# A nanobody against a bacterial thioesterase

The target was a thioesterase from Pseudomonadota, possibly a single domain of a larger protein, and the binder was a 125-residue nanobody. All structures and outcomes here were computed, so experiments might show different effects on binding.

Target sequence: MAGLRIYETAILPEWIDYNGHLRDAYYTLIVSLASDALMDRLHLDAAYRKRTSCTLYTVEMHIHYLDEVKATDTALVGVRIVGADHKRIHAAFEILRAGHTGAAAVAEVMLLHVRQQGETAASVPFPPEVQAAIAQLEAETAGLSAAGPPSRRLELSSAPRSS

Starting nanobody: QVQLQESGGGTVQPGGSLKLSCSAAPEISSRLRTMGWFRQAPGQEREFVAGIFGLSGYSYYADSVKGRFTISRDNAMNAVYLQMNSVKAEDTAVYYCAALKVTTGGYTEGEYDYWGQGTQVTVSS

A model of the two together, with the target as the first chain:
Amino acid sequence: MAGLRIYETAILPEWIDYNGHLRDAYYTLIVSLASDALMDRLHLDAAYRKRTSCTLYTVEMHIHYLDEVKATDTALVGVRIVGADHKRIHAAFEILRAGHTGAAAVAEVMLLHVRQQGETAASVPFPPEVQAAIAQLEAETAGLSAAGPPSRRLELSSAPRSS
Amino acid sequence: QVQLQESGGGTVQPGGSLKLSCSAAPEISSRLRTMGWFRQAPGQEREFVAGIFGLSGYSYYADSVKGRFTISRDNAMNAVYLQMNSVKAEDTAVYYCAALKVTTGGYTEGEYDYWGQGTQVTVSS
């Protein structure tokens, strides 16, 4: 796995369900917190937001739950840039468990650069320094294999009707 | 006053080994998360060498030292170590310990919150 490790967290007691496993909603929280770490890495940090009134909105997320995460695990999140354009980033995340092989979850997010103006927001291009940071991270993570299944419409899987 | 303190620097022959240590002052030790090592050769910019996450223990390295150097930490002592093996002349530098207050990876000098004073490593025959 060649993804950049950008974030880690202990599994908090309130994130655990009655079966002793991380609840599905908290996988998405971990991805969201890792997205904040990605923003900081890309110079889209608190100072940037205050100076420019610009930020990233998550406009779509797809997540696949691959394995259980327990209260005793430490989550470690890797990221790669799947692609980007003048105002969007397509990022892929993996939630790993320290000491285990394989991802516990994989997620893709589409992030949109917006300028906030009062109660509204409009998409705007990235400034050149942010574009350069995105390109650098994309190049650094370009060797990643696809992690987990591709996103698609949910459906019940079916075998051929021979049984 | 001193927040991170390096030790273990010195002179080593090419191909030899050396172990650097870094300890955190008690007043900051509970706040440290990711820790790392940087180095600066004369006339060069400070460059990343290795980093290690505090919870997972995941370690990561600059390409120039992969396979030769190993970073490790002792969470009970809030200490981080750099085992330098198969050293080369180009490893001659002042080595700096660095630490982050947050649970993110640190790959550049500007990401780190705390810095040590540095310890000299000289590779010479």

Residues are numbered sequentially along each chain, without an antibody numbering scheme. The starting design sat against the target's strand from Leu4 to Ala10. Its CDR2 loop hydrogen-bonded to the target's Glu8 and laid Phe53 and Tyr58 against the target's Arg5 and Leu76. CDR3 paired with the strand's backbone at Ile6 and Glu8, and reached Ala37 and Arg41 in a target helix.

Each mutant was built on the best design so far, called the parent, and compared with it. All replacements were in the nanobody.

1. T108S removed a methyl group from a CDR3 threonine that had no lasting contact with the target. The mutant ranked far lower, and the model could not place it reliably. The contacts did not explain this, though threonine's branched side chain may have helped shape the loop.

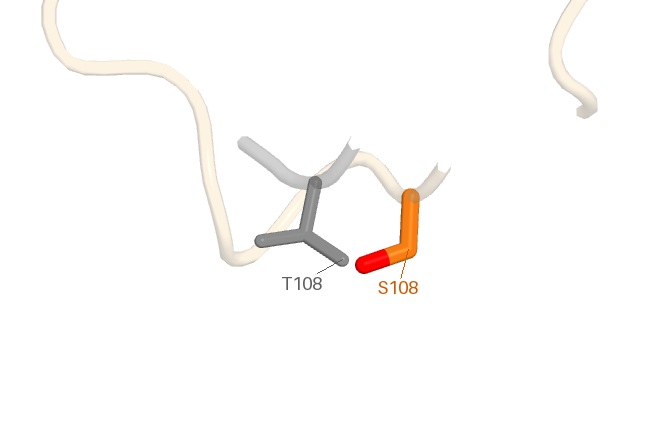
T108S, with no target residue near enough to draw; in the close-ups, old side chains are gray, new ones orange and target residues blue. Dashes in these pictures mark polar contacts in a single prediction; the text follows the consensus of the predictions, so the two can differ.

2. F53Y added a hydroxyl to the CDR2 ring that lay against the target's Arg5, Tyr7, Glu8 and Leu76. The predicted effect was strongly negative, leaving the binding position uncertain. The ring may have fitted too closely to accept an extra polar group.

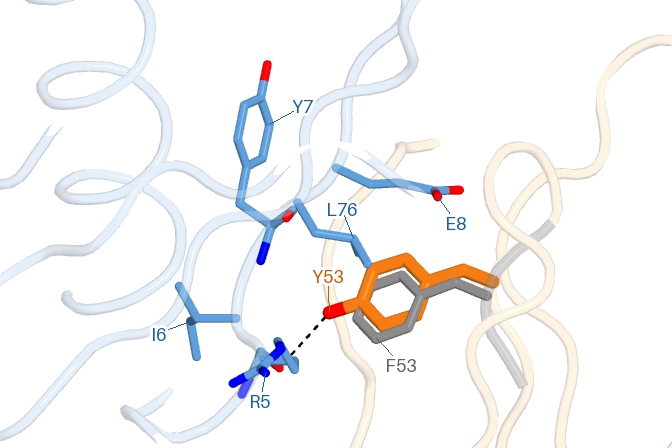
F53Y beside the target's Arg5, Ile6, Tyr7, Glu8 and Leu76.

3. L55I+T104V+Y107H changed both loops. Leu55 had touched the target's Glu8, Thr9 and Ala10, with a backbone hydrogen bond to Glu8, and Thr104 had rested on Ala37. Tyr107 had met the target's Leu4 and Arg41 and bonded to the Arg5 backbone. This mutant came out far behind in the prediction, without a dependable placement. Altered branching, a lost hydroxyl or the smaller ring could each have mattered.

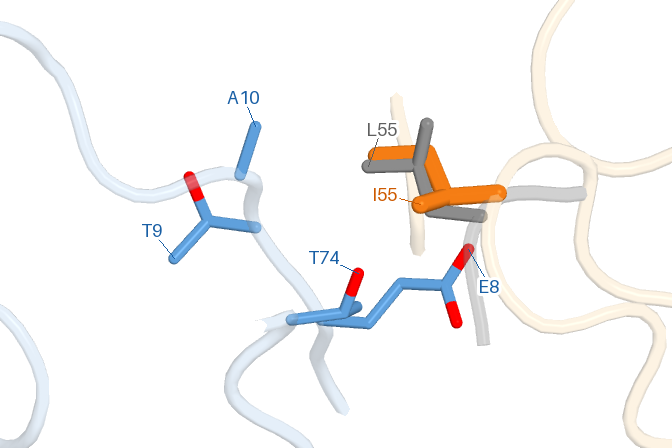
L55I with the target's Glu8, Thr9, Ala10 and Thr74.

4. F53Y+G105A+Y107D combined the tyrosine at 53 with replacements of Tyr107 and of Gly105, whose backbone paired with that of the target's Ile6. Predicted affinity fell sharply, and no clear arrangement emerged. F53Y had done as much alone, so little could be learned about the other two.

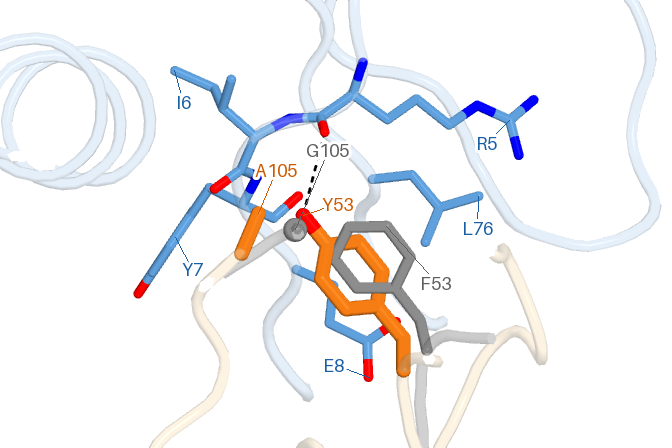
F53Y and G105A near the target's Arg5 to Glu8 and Leu76.

5. F53W put a larger, double ring where phenylalanine met the target's strand and Leu76. It ranked much lower, and its position on the target was unresolved. Like tyrosine, tryptophan may have needed more room than the site offered.

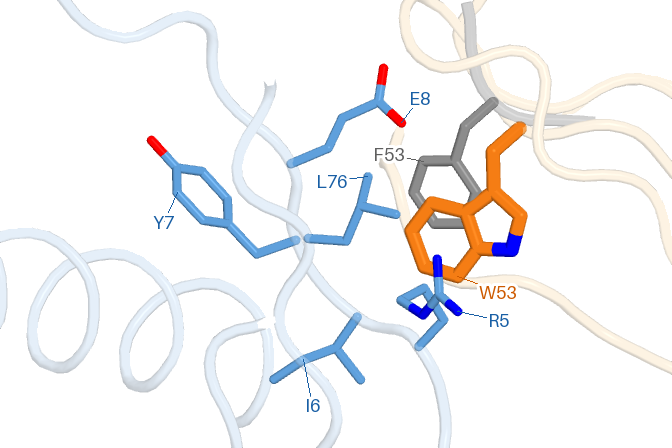
F53W against the target's Arg5 to Glu8 and Leu76.

6. S56A+T103V+T104Y replaced two residues whose hydroxyls bonded to the target's Glu8, Ser56 and Thr103, along with Thr104 beside the target's Ala37. The prediction put this mutant far behind and gave no trustworthy complex. Lost hydrogen bonds or the bulky new tyrosine were plausible causes, but could not be separated.

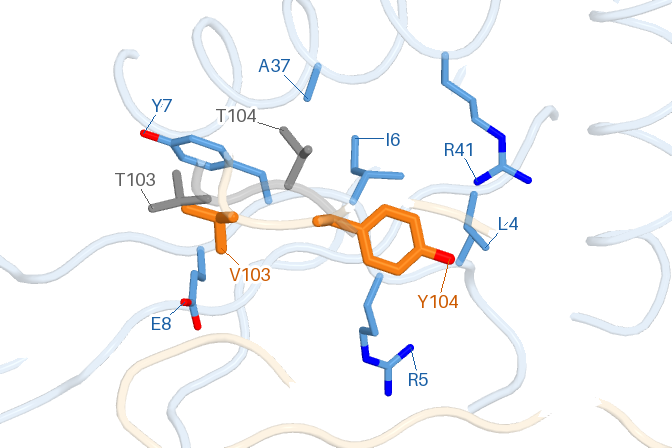
T104Y and T103V laid onto the parent's pose, with the target's Leu4 to Glu8, Ala37 and Arg41.

7. F53L exchanged the ring next to the target's Arg5, Tyr7, Glu8 and Leu76 for a smaller aliphatic side chain. Predicted affinity dropped steeply, and the docking was again uncertain. With tyrosine and tryptophan also disfavored, the site seemed to depend on phenylalanine's particular size and flat shape.

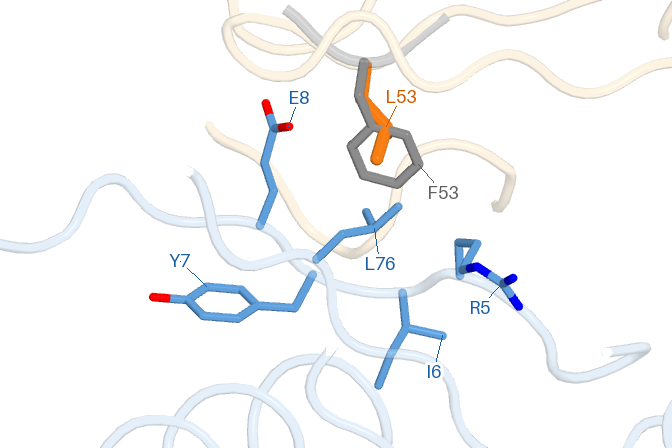
F53L laid onto the parent's pose, among the target's Arg5 to Glu8 and Leu76.

8. Y58Q replaced the CDR2 tyrosine that leaned on the target's Arg5 and Leu76. The predicted effect was heavily negative, with no settled binding mode. Flexible, polar glutamine probably could not cover arginine and leucine as the ring had.

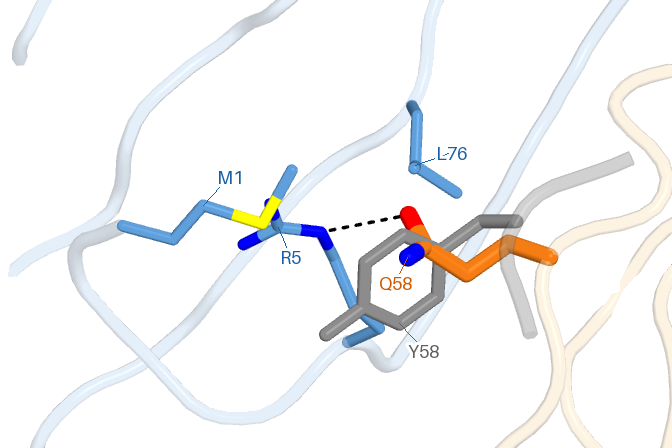
Y58Q near the target's Met1, Arg5 and Leu76.

9. T103S+T104S+G110T trimmed the threonines at the target's Glu8 and Ala37, and added a side chain at Gly110, which had no steady contact. The mutant ranked higher and became the parent. Ser103 kept its backbone pairing and contact with Glu8 but lacked threonine's side-chain hydrogen bond. Ser104 only grazed the target's Ile6, Tyr7 and Ala37, while Thr110 stayed out of the interface. The loop may have sat more comfortably or become stiffer, but no single replacement could be credited.

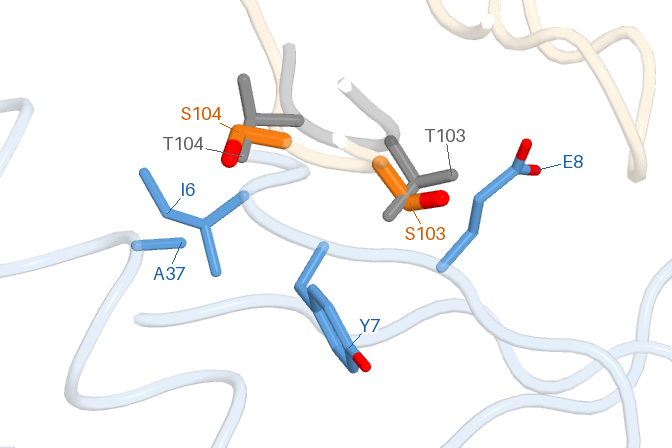
T103S and T104S with the target's Ile6, Tyr7, Glu8 and Ala37.

10. S56L+S103E+Y107H changed both serines at the target's Glu8 and the tyrosine that spanned its Leu4 and Arg41. This combination ranked far below the parent and could not be positioned with any certainty. It removed a hydroxyl partner of Glu8, brought a like charge near it and shrank a ring, any of which might have hurt.

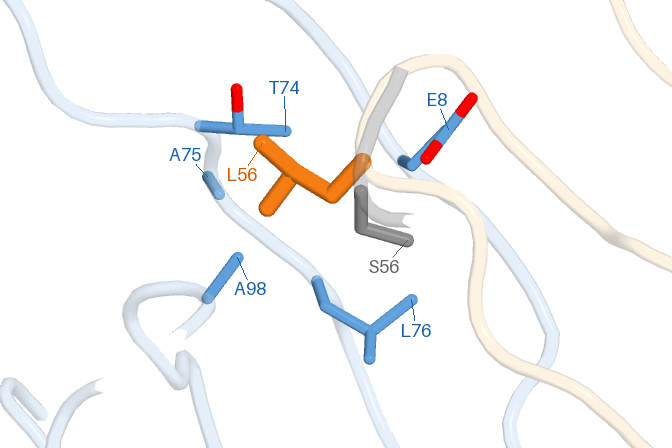
S56L laid onto the parent's pose, beside the target's Glu8, Thr74, Ala75, Leu76 and Ala98.

11. Y58W enlarged the aromatic side chain over the target's Arg5 and Leu76. The mutant finished well behind in the prediction, its placement in doubt. Together with the glutamine result, this suggested that the spot suited a ring of about tyrosine's size.

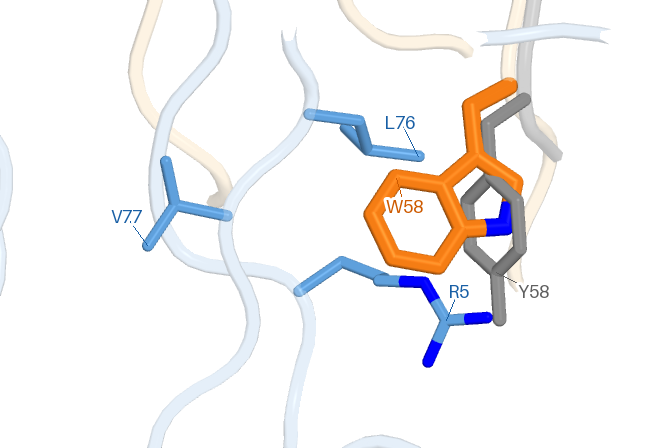
Y58W laid onto the parent's pose, with the target's Arg5, Leu76 and Val77.

12. G105S added a small polar side chain to the glycine paired with the target's Ile6. Predicted affinity was about unchanged, and the parent stayed. Ser105 kept the pairing, touched Ile6 and bonded to the target's Arg5 backbone, while Tyr107 lost its own bond there. The nanobody's Ser56 gained contact with Leu76 as Tyr58 lost it, and Ser104 settled against Ala37. These trades apparently cancelled out.

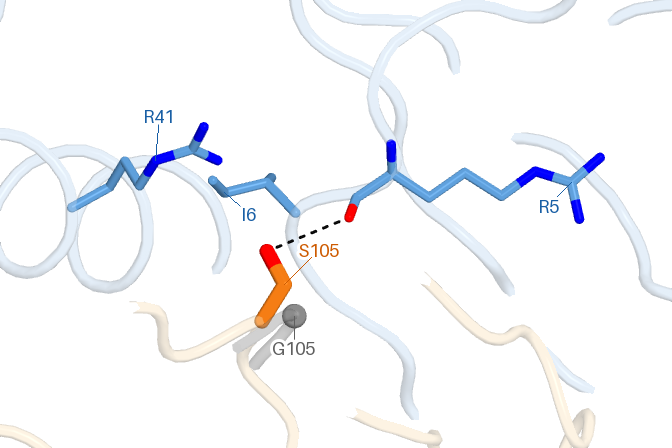
G105S beside the target's Arg5, Ile6 and Arg41.

13. G54A added a methyl group to a CDR2 glycine whose backbone bonded to the target's Glu8. Predicted affinity rose, and the replacement was carried forward. Ala54 made the same bond and no new contact. Alanine allows fewer backbone conformations than glycine, so it may have steadied the loop in its binding shape.

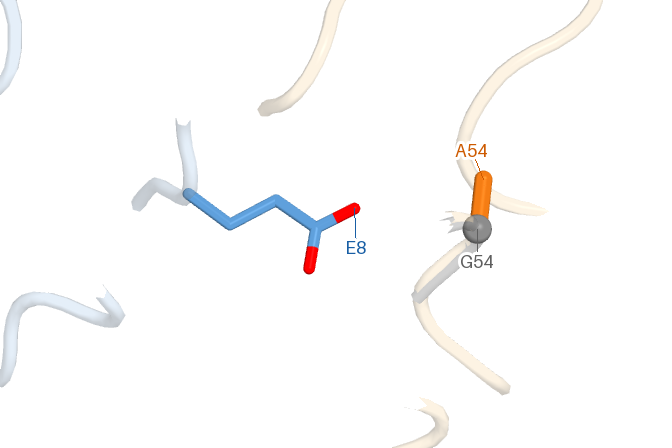
G54A next to the target's Glu8.

14. G105S was tried on the new parent, again at the glycine facing the target's Ile6. The predicted effect was roughly neutral, so glycine remained. Serine once more kept the backbone pairing and took over Tyr107's bond to the target's Arg5, and the nanobody's Glu111 lost contact with Arg41. The new hydrogen bond appeared merely to replace an existing one.

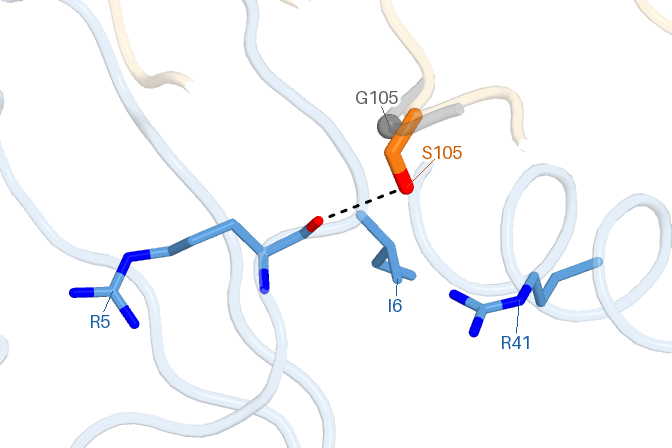
G105S with the target's Arg5, Ile6 and Arg41.

15. E111L removed the charge from a CDR3 glutamate that lay against the target's Arg41 in the parent. The mutant ranked far lower. Leu111 instead touched the target's Asp40 and Asp45, poor partners for a hydrophobic side chain. Phe53 lost contact with the target's Arg5, Tyr107 lost both Leu4 and its Arg5 bond, and the nanobody's Asp63 came near the like-charged Glu140 of the target. Attraction between glutamate and arginine may have helped hold the original orientation.

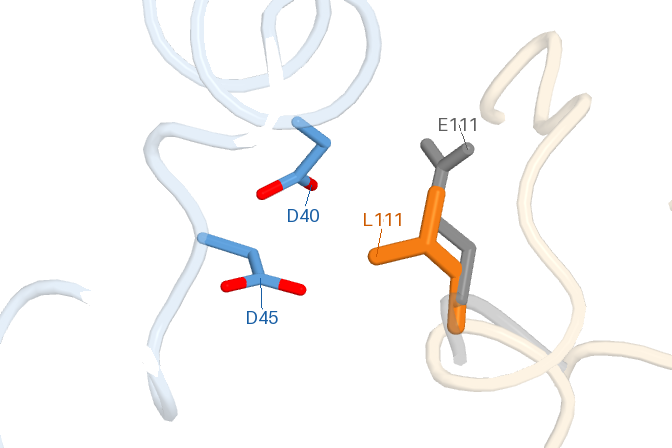
E111L near the target's Asp40 and Asp45, with the parent laid onto the mutant's pose.

16. V102T swapped a methyl for a hydroxyl at a CDR3 valine with no persistent target contact. It came out ahead in the prediction and became the parent. Thr102 made no lasting contact either, so the interface offered no explanation. A polar residue of similar shape may have suited the loop better.

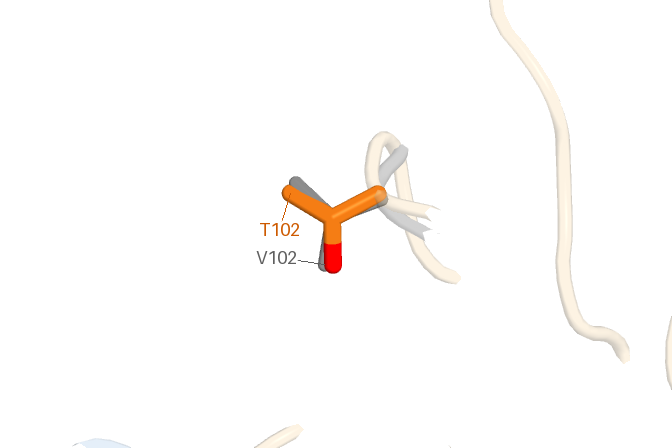
V102T, with no target residue close enough to draw.

17. S56L, this time alone, replaced the serine that bonded to the target's Glu8 through both backbone and side chain. Predicted affinity fell a long way, and the model found no convincing placement. Leucine has no hydroxyl to offer Glu8, a loss shared with the earlier alanine, and its bulk may have added to the cost. This replacement could by itself have accounted for mutant 10's result.

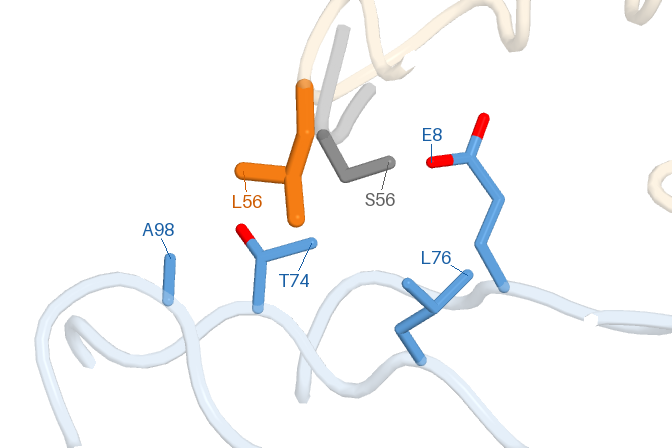
S56L among the target's Glu8, Thr74, Leu76 and Ala98.

The best design overall was mutant 16, carrying G54A+V102T+T103S+T104S+G110T. It ranked far higher than the start, and its interface was predicted with confidence.

Final nanobody: QVQLQESGGGTVQPGGSLKLSCSAAPEISSRLRTMGWFRQAPGQEREFVAGIFALSGYSYYADSVKGRFTISRDNAMNAVYLQMNSVKAEDTAVYYCAALKTSSGGYTETEYDYWGQGTQVTVSS

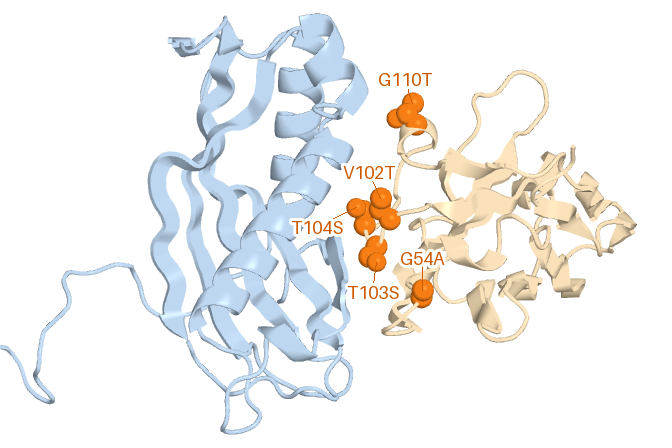
The whole final complex, with the target pale blue, the nanobody pale orange and side chains that differ from the start as orange spheres.

The predictions favor a binder that follows the target's Leu4 to Ala10 strand and surrounds Glu8 with hydrogen bonds. In this nanobody, those come from the backbone at 54, 55, 56 and 103 and from the Ser56 hydroxyl. The backbone at 105 pairs with the target's Ile6, and either glycine or serine fits there.

The target's Arg5 and Leu76 call for well-sized rings: phenylalanine at binder position 53 and tyrosine at 58. Near the target's Arg41, the predictions favor the acidic Glu111. Leu55 and Tyr107 also carry the interface, although they were only ever changed alongside other residues.

The changes to avoid are resizing the rings at 53 and 58, placing leucine at 56 or 111, and trimming Thr108. The predicted gains came from modest changes within the loops: alanine at 54, threonine at 102, and serines at 103 and 104 together with threonine at 110.